Engineer: The target is a DUF218 domain-containing protein from Leptospira.

Target sequence: MHSNVALVLGNKVELNGLPSDRLKARLDRTVYLYQSNLIQKIIVSGGMGKEGFDEARVMKDYLIKQGIDSNHITPDNQGYTTEKSAKNLKVILDSNFKESILIISQYYHLNRAAFLVRKAGFLNVKTSFARYLEFRDFYSIFRETVALPYVMIFN

Starting minibinder: NIEEILDKLEDMLDDIEDLKKEIKELKKKKKKKKDDDEDAEDEVKKLEKKLEEDKLEFLPAMIELIMKFGKNSAFKKAMLIQLGSFLEVIKDS

Folding the sequences together gives this model.
């Protein structure tokens, strides 16, 4: 089943100004889904990393370079946290909670991201993981395993 | 404190990632030269050994954290959810 709007969550931009392998995998998944007509609109959400790059701008530029219509890509450069990205999604979509949302990130992040987007009010939320595995995943899985019950309890 | 431990583990991961990039660049540079440079091959082997040593230091530290949290009911439930997600990625590969 396809979704109308993809929310692509940001990740590290390298010192050379290019997406990290993790971020590139999220963006490549987005390109695949768009070219397959499984998503129509794309929101790229990120912050300003320590390297000084606007993550959302880097993400948008990458998608445009891959042939995605710039009019279909909305940047959110205030998505410093997953919760903020979810709240900003509500603002960007003018509180249209019936909108179908597809969250794109690494597999270990998606359970927490989906919880926060649903908590923001969205009724139709699905996830799609970037096809990327690495050694760092052991740490990322642990951090997300701690974070998930925390946001469910204190949110 | 848990945040300090996680920060140190993240630093170790950053070092591991940097080392992997260095090995990749040395292998790429060696391949383009077409020479059988024994000093470059020895450096790659040295860095690969260091990489494996760093991974072996990191993994027990992560296991210790998992065991510390392993008795917590909410953590166990979250871990099962995360393992399910991980298996979906593996199945899709």

Analyst: Every structure and every effect on binding here comes from computation, not experiment.

Engineer: Assess whether changing the binder's aspartate 92 to leucine damages binding.

Analyst: It does; predicted binding suffers. Asp92, in the binder's third helix, lies against the target's Phe129 and holds its Arg131 through a salt bridge and a backbone hydrogen bond. Leucine keeps only the Phe129 contact, so losing the polar links probably explains the drop. Asp92 stays.

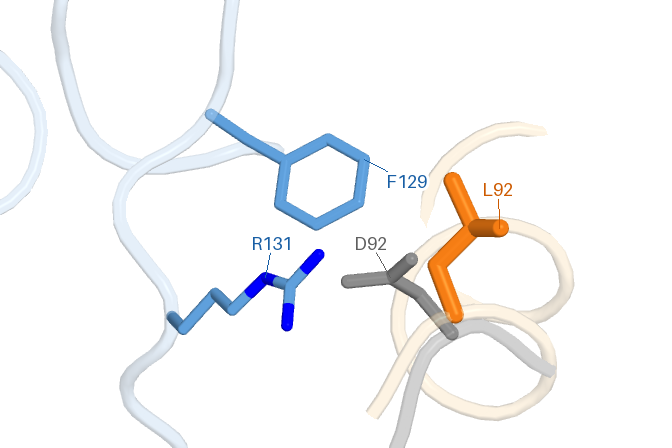
Aspartate 92 to leucine beside Phe129 and Arg131, with the old side chain gray, the new one orange and target residues blue. The close-ups each come from a single predicted structure, whose polar contacts are dashed; the discussion ignores those that don't recur across predictions.

Engineer: What's the binding outcome of phenylalanine 75 to tyrosine with aspartate 92 to methionine?

Analyst: A predicted reduction, so neither is kept. On the third helix, Tyr75 retains the target's Val146 and reaches Pro149, but gives up Phe142 and Thr145. Met92 preserves the backbone hydrogen bond to the target's Arg131 but cannot form the salt bridge. Either loss could be responsible.

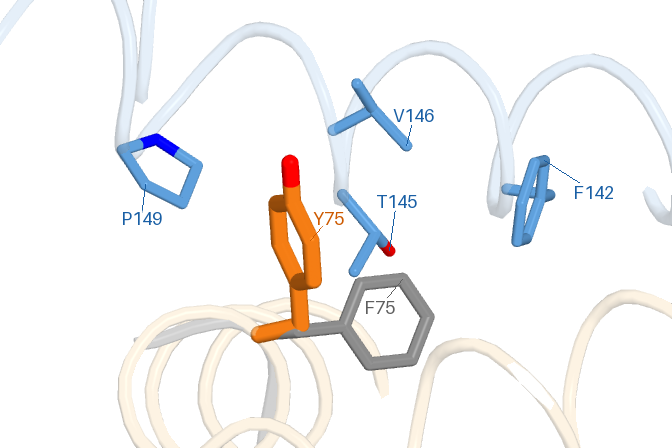
Phenylalanine 75 to tyrosine, with the target's Phe142, Thr145, Val146 and Pro149.

Engineer: Is lysine 21 to serine with phenylalanine 86 to leucine likely to be harmful to binding?

Analyst: No, it is predicted to be beneficial, and this becomes the current lead. Ser21, in the first helix, loses the lysine's salt bridge to the target's Glu14. Leu86 meets the target's Tyr107 as phenylalanine does, while the binder's Met79 and Gln82 gain contact with Ile141, though Gln82 loses its hydrogen bond to Asn111. A smaller side chain may let the third helix settle differently, but neither replacement is isolated.

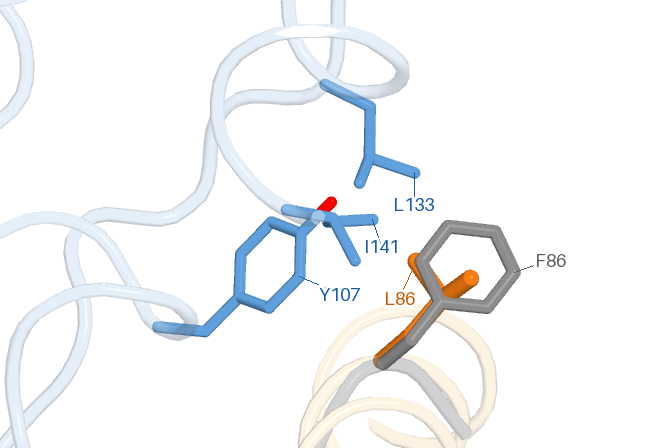
Phenylalanine 86 to leucine, with the target's Tyr107, Leu133 and Ile141.

Engineer: Will the target be bound less tightly after methionine 62 to phenylalanine and isoleucine 66 to leucine?

Analyst: No, about equally tightly in the prediction, so the current lead stands. On the second helix, Phe62 covers the same target rings as methionine: Phe138, Tyr139 and Phe142. Leu66 rests on Phe142, which isoleucine only grazes. However, the binder's Leu13, Ile16 and Lys55 leave the target's Phe135, so gains and losses may cancel.

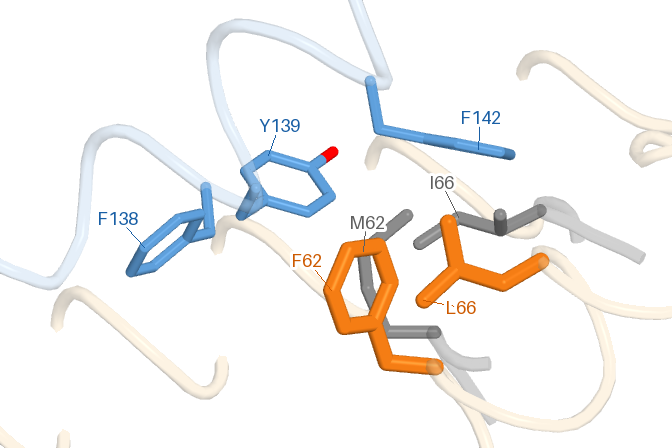
Methionine 62 to phenylalanine and isoleucine 66 to leucine near the target's Phe138, Tyr139 and Phe142, with the old binder laid onto the new pose.

Engineer: Assess whether leucine 13 to phenylalanine with glutamate 88 to isoleucine damages binding.

Analyst: It does, severely: the prediction finds no reliable binding arrangement, and both are dropped. Leu13, on the first helix, nestles against the target's Phe135, Arg136 and Tyr139, whereas Glu88, on the third, only brushes Phe129. Crowding at position 13 is a plausible cause, though unproven.

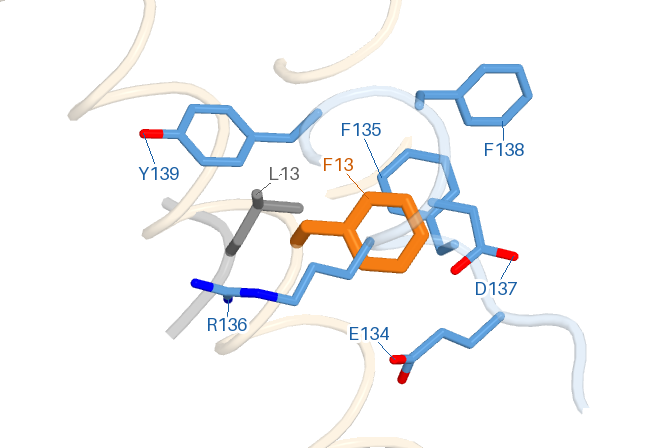
Leucine 13 to phenylalanine, laid onto the earlier design's pose beside target residues Glu134 through Tyr139.

Engineer: What's the binding outcome of isoleucine 66 to threonine?

Analyst: A reduction in predicted binding, so Ile66 remains. Both side chains only skim the target's Phe142, but the binder's nearby Met62 loses contact with Phe138. The smaller, more polar threonine may support the surrounding hydrophobic packing less well.

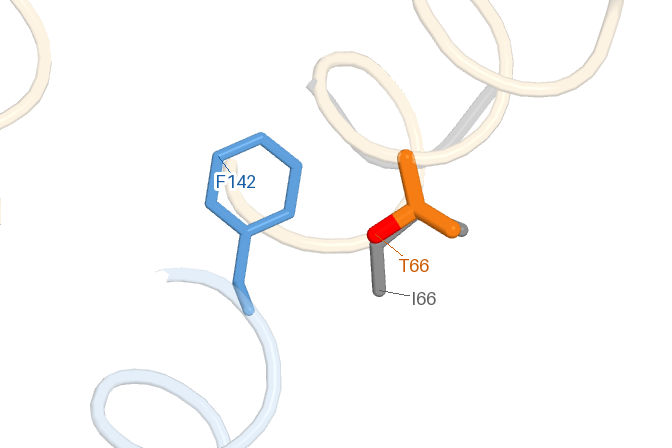
Isoleucine 66 to threonine beside the target's Phe142.

Engineer: Is phenylalanine 58 to tryptophan likely to be harmful to binding?

Analyst: Yes, the prediction says it is, and Phe58 stays. That second-helix residue lies on the target's Phe135, while tryptophan meets Tyr139 instead. The binder's Leu13, Ile16 and Lys55 also leave Phe135. The larger ring seems to shift the binder, and new salt bridges to the target's Arg143 do not compensate.

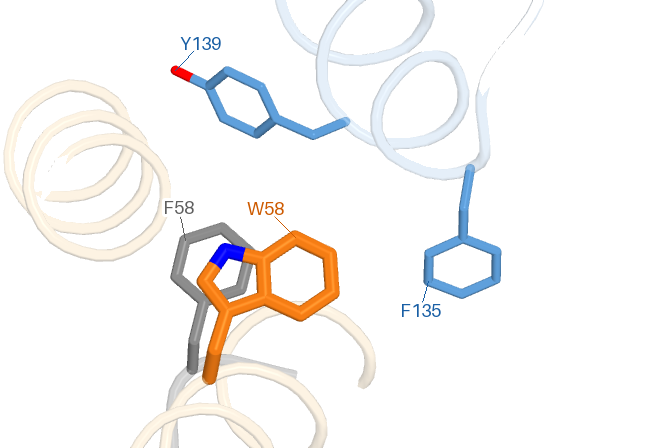
Phenylalanine 58 to tryptophan near the target's Phe135 and Tyr139, with the old binder laid onto the new pose.

Engineer: Will the target be bound less tightly after leucine 13 to tryptophan and leucine 59 to glutamate?

Analyst: Yes, far less tightly by prediction, with no trustworthy placement of the binder. Neither is kept. Both leucines touch the target's Phe135, and Leu59, on the second helix, also touches Phe138. Tryptophan adds bulk and glutamate brings charge to an oily surface; either might disrupt the fit.

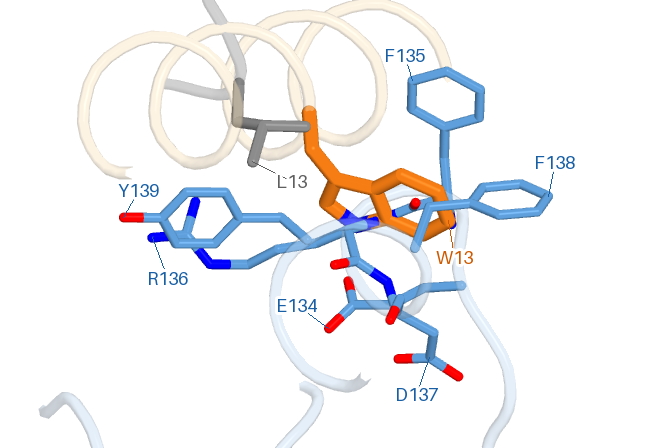
Leucine 13 to tryptophan, laid onto the earlier design's pose beside target residues Glu134 through Tyr139.

Engineer: Assess whether leucine 9 to glutamate damages binding.

Analyst: It does; predicted binding suffers greatly, so Leu9 stays. This first-helix position touches the target's Tyr139 before and after, but a carboxylate is a poor substitute for hydrocarbon against a ring. The binder's Leu13, Ile16 and Lys55 again leave the target's Phe135, suggesting a wider disturbance despite new salt bridges to Arg143.

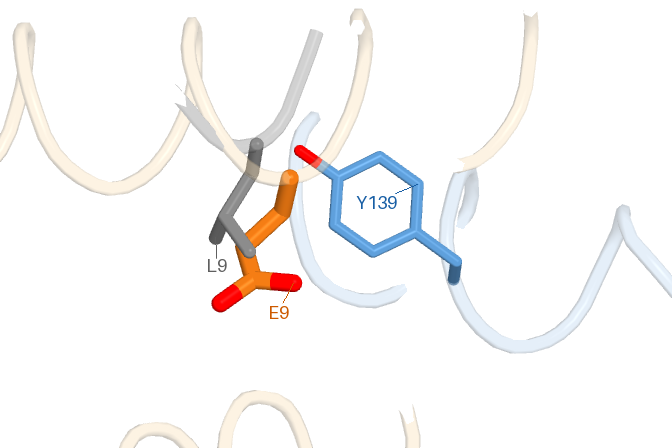
Leucine 9 to glutamate beside the target's Tyr139, with the old binder laid onto the new pose.

Engineer: What's the binding outcome of methionine 79 to asparagine with valine 89 to serine?

Analyst: A large predicted reduction, with no dependable model of the complex, so both are discarded. In the current lead, Met79 contacts the target's Ile141 and Thr145, and Val89 sits against Tyr107, Phe129 and Leu133. Making both smaller and polar probably strips the third helix of hydrophobic support, though their shares are unknown.

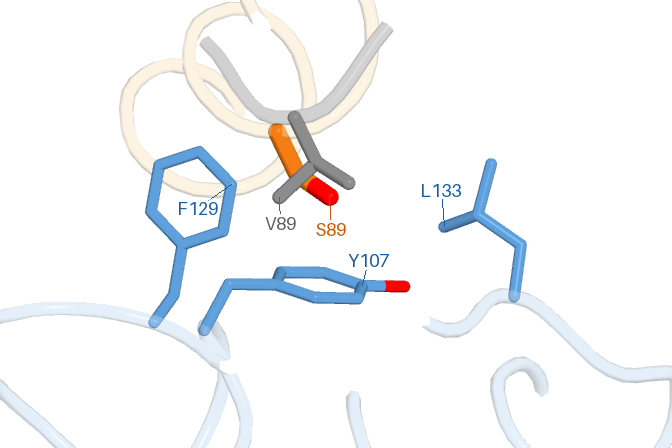
Valine 89 to serine, with the target's Tyr107, Phe129 and Leu133.

Engineer: Is lysine 55 to glutamine likely to be harmful to binding?

Analyst: Yes, it is predicted to be very harmful, and Lys55 stays. This second-helix lysine leans on the target's Phe135, while glutamine makes no lasting contact. The binder's Ile16 loses Phe135 too. Lysine's long hydrocarbon stem, or its positive charge, may suit that ring better than a shorter amide does.

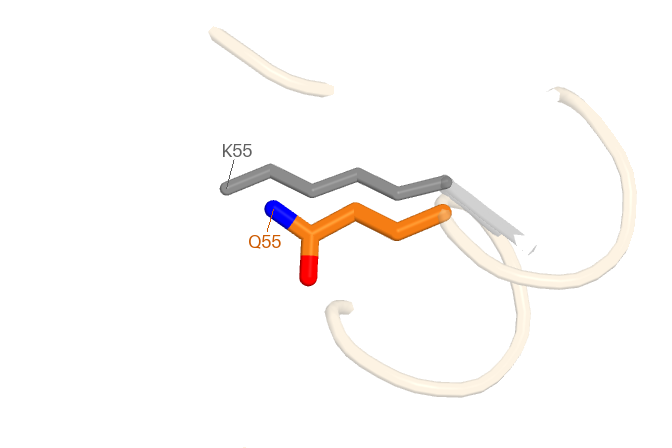
Lysine 55 to glutamine, with the old binder laid onto the new pose and no target residue close enough to draw.

Engineer: Will the target be bound less tightly after phenylalanine 58 to glutamine and serine 85 to alanine?

Analyst: Yes, much less tightly in the prediction, which cannot place the binder with confidence. The current lead stands. Glutamine removes a ring that meets the target's Phe135, and alanine removes a third-helix hydroxyl beside its Tyr107. Losing the ring looks costlier, but this step cannot separate them.

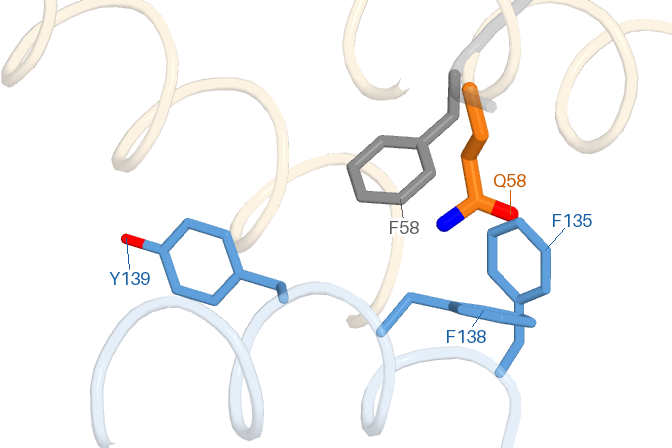
Phenylalanine 58 to glutamine, laid onto the earlier design's pose beside the target's Phe135, Phe138 and Tyr139.

Engineer: Assess whether glutamate 17 to tyrosine with methionine 62 to isoleucine damages binding.

Analyst: It does; predicted binding falls sharply, and neither is kept. Glu17, on the first helix, forms salt bridges with the target's Arg22 and Arg136, despite lying near its like-charged Glu134. Tyrosine merely rests on Arg136. Branched Ile62 keeps the target's Tyr139 and Phe142 but misses Phe138, and packing around Phe135 also weakens. Both replacements may contribute.

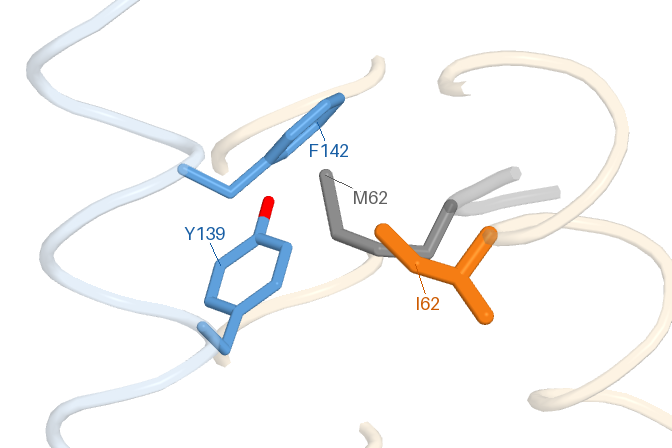
Methionine 62 to isoleucine near the target's Tyr139 and Phe142, with the old binder laid onto the new pose.

Engineer: What's the binding outcome of serine 85 to asparagine?

Analyst: A predicted improvement, making this the current lead. Asn85 keeps serine's contact with the target's Tyr107 and adds a hydrogen bond to its Asn111. The longer amide apparently reaches a partner that serine misses in the preceding lead, outweighing the contact lost between the binder's Gln82 and the target's Thr145.

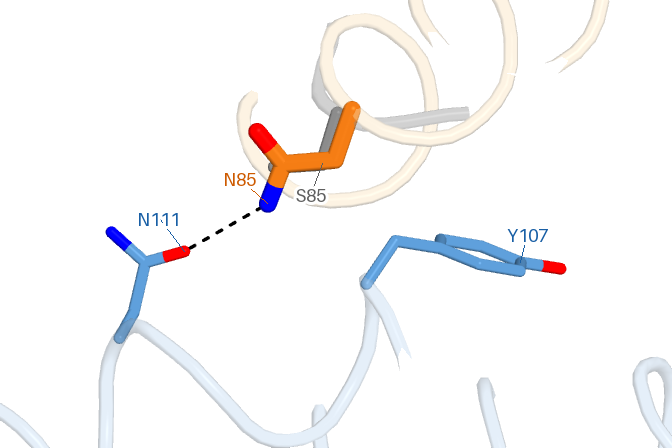
Serine 85 to asparagine, with the target's Tyr107 and Asn111.

Engineer: Is isoleucine 16 to serine with glutamate 17 to aspartate likely to be harmful to binding?

Analyst: Yes, very harmful according to the prediction, so both are dropped. Asp17 retains the salt bridge to the target's Arg136 and stays near Glu134. Ser16 loses isoleucine's hold on the target's Phe135, and the binder's Leu13 slips off it too. That points toward lost hydrophobic packing, without excluding a cost from shortening the acid.

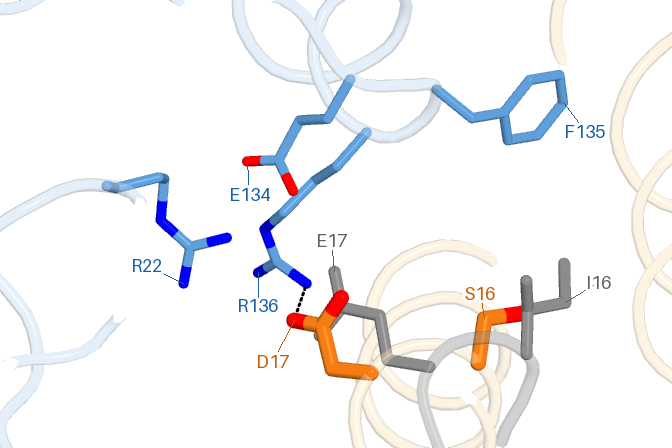
Isoleucine 16 to serine and glutamate 17 to aspartate, with the target's Arg22, Glu134, Phe135 and Arg136.

Engineer: Will the target be bound less tightly after leucine 6 to glutamate and methionine 62 to leucine?

Analyst: No, it is predicted to be bound more tightly, and this becomes the current lead. Glu6, on the first helix, trades leucine's packing on the target's Phe142 for glancing contact with Tyr139, Phe142 and Arg143. Leu62 keeps Phe138, Tyr139 and Phe142. The binder's Glu10 switches its salt bridge from Arg136 to Arg143 and hydrogen-bonds to Tyr139, which the binder's Phe58 now touches too. This rearrangement may explain the gain, but neither replacement can claim it alone.

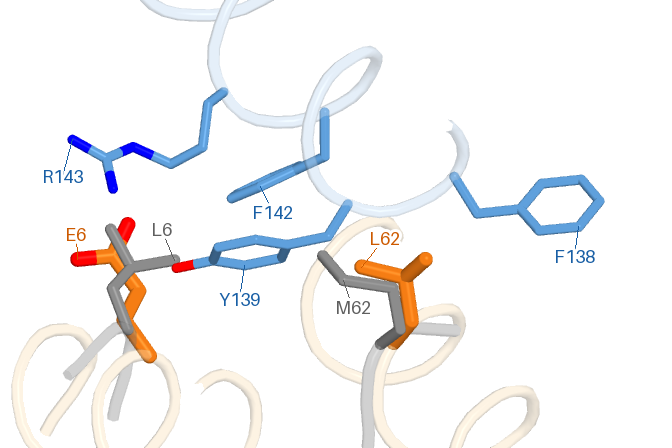
Leucine 6 to glutamate and methionine 62 to leucine, with the target's Phe138, Tyr139, Phe142 and Arg143.

Engineer: Assess whether leucine 62 to tyrosine damages binding.

Analyst: It does, drastically: no convincing complex is predicted, so Leu62 stays. It sits among the target's Phe138, Tyr139 and Phe142. Phenylalanine is tolerated here in an earlier paired step, so the trouble may be tyrosine's hydroxyl in these oily surroundings rather than the ring itself.

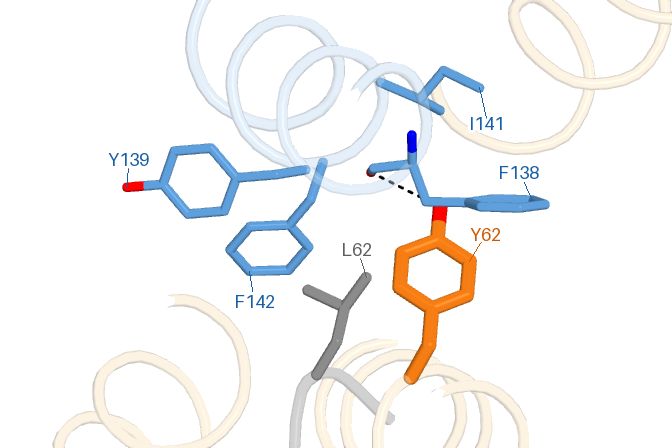
Leucine 62 to tyrosine, with the target's Phe138, Tyr139, Ile141 and Phe142.

Engineer: What's the binding outcome of isoleucine 5 to alanine with glutamine 82 to methionine?

Analyst: No meaningful shift in predicted binding, so the current lead stands. Position 5, on the first helix, stays clear of the target either way. Met82 keeps the target's Tyr108 and Ile141 and adds Glu144, Thr145 and Leu148, but loses glutamine's hydrogen bond to the Tyr108 backbone. Broader packing may simply offset that loss.

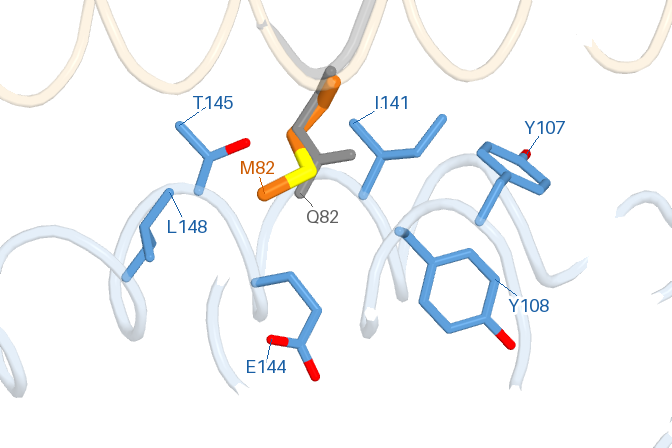
Glutamine 82 to methionine, with the target's Tyr107, Tyr108, Ile141, Glu144, Thr145 and Leu148.

Engineer: Which design comes out best overall?

Analyst: The one carrying leucine 6 to glutamate, lysine 21 to serine, methionine 62 to leucine, serine 85 to asparagine and phenylalanine 86 to leucine. It is predicted to bind far better than the start, with a confidently modelled interface.

Final sequence: NIEEIEDKLEDMLDDIEDLKSEIKELKKKKKKKKDDDEDAEDEVKKLEKKLEEDKLEFLPALIELIMKFGKNSAFKKAMLIQLGNLLEVIKDS

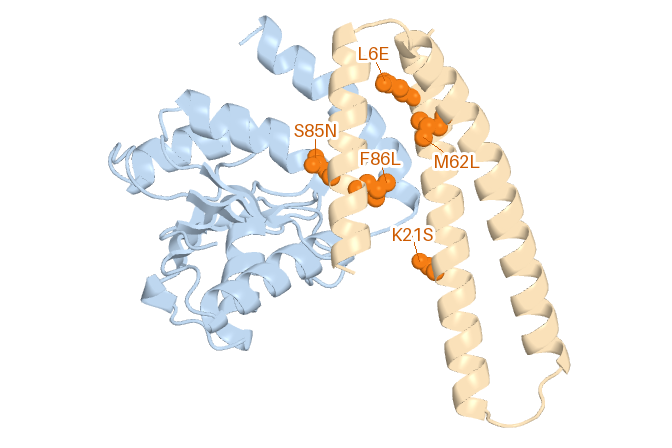
The whole final complex, with the target pale blue, the binder pale orange and side chains that differ from the start as orange spheres.

Engineer: What does this target want from a binder?

Analyst: The predictions favor close hydrophobic cover of the target's helical Phe135, Phe138, Tyr139 and Phe142. The binder supplies aliphatic side chains at 9, 13, 16, 59, 62, 65 and 66, phenylalanines at 58, 69 and 75, and lysine at 55. Along its third helix, Met79 meets the target's Thr145, while Leu86 and Val89 meet Tyr107.

They also favor well-placed polar partners: binder acids at 10 for the target's Arg143, at 14 and 17 for Arg136, and at 92 for Arg131, plus asparagine at 85 for Asn111. Position 82 appears to accept either a hydrogen-bonding amide or methionine.

They argue against charge at binder position 9, tryptophan at 58, tyrosine at 62, threonine at 66, and losing Lys55 or Asp92. Paired steps suggest, less firmly, avoiding bulky rings at 13 and polar replacements at 16, 58, 59, 79 and 89. Extra salt bridges are not predicted to rescue a design that loosens its hold on the target's Phe135.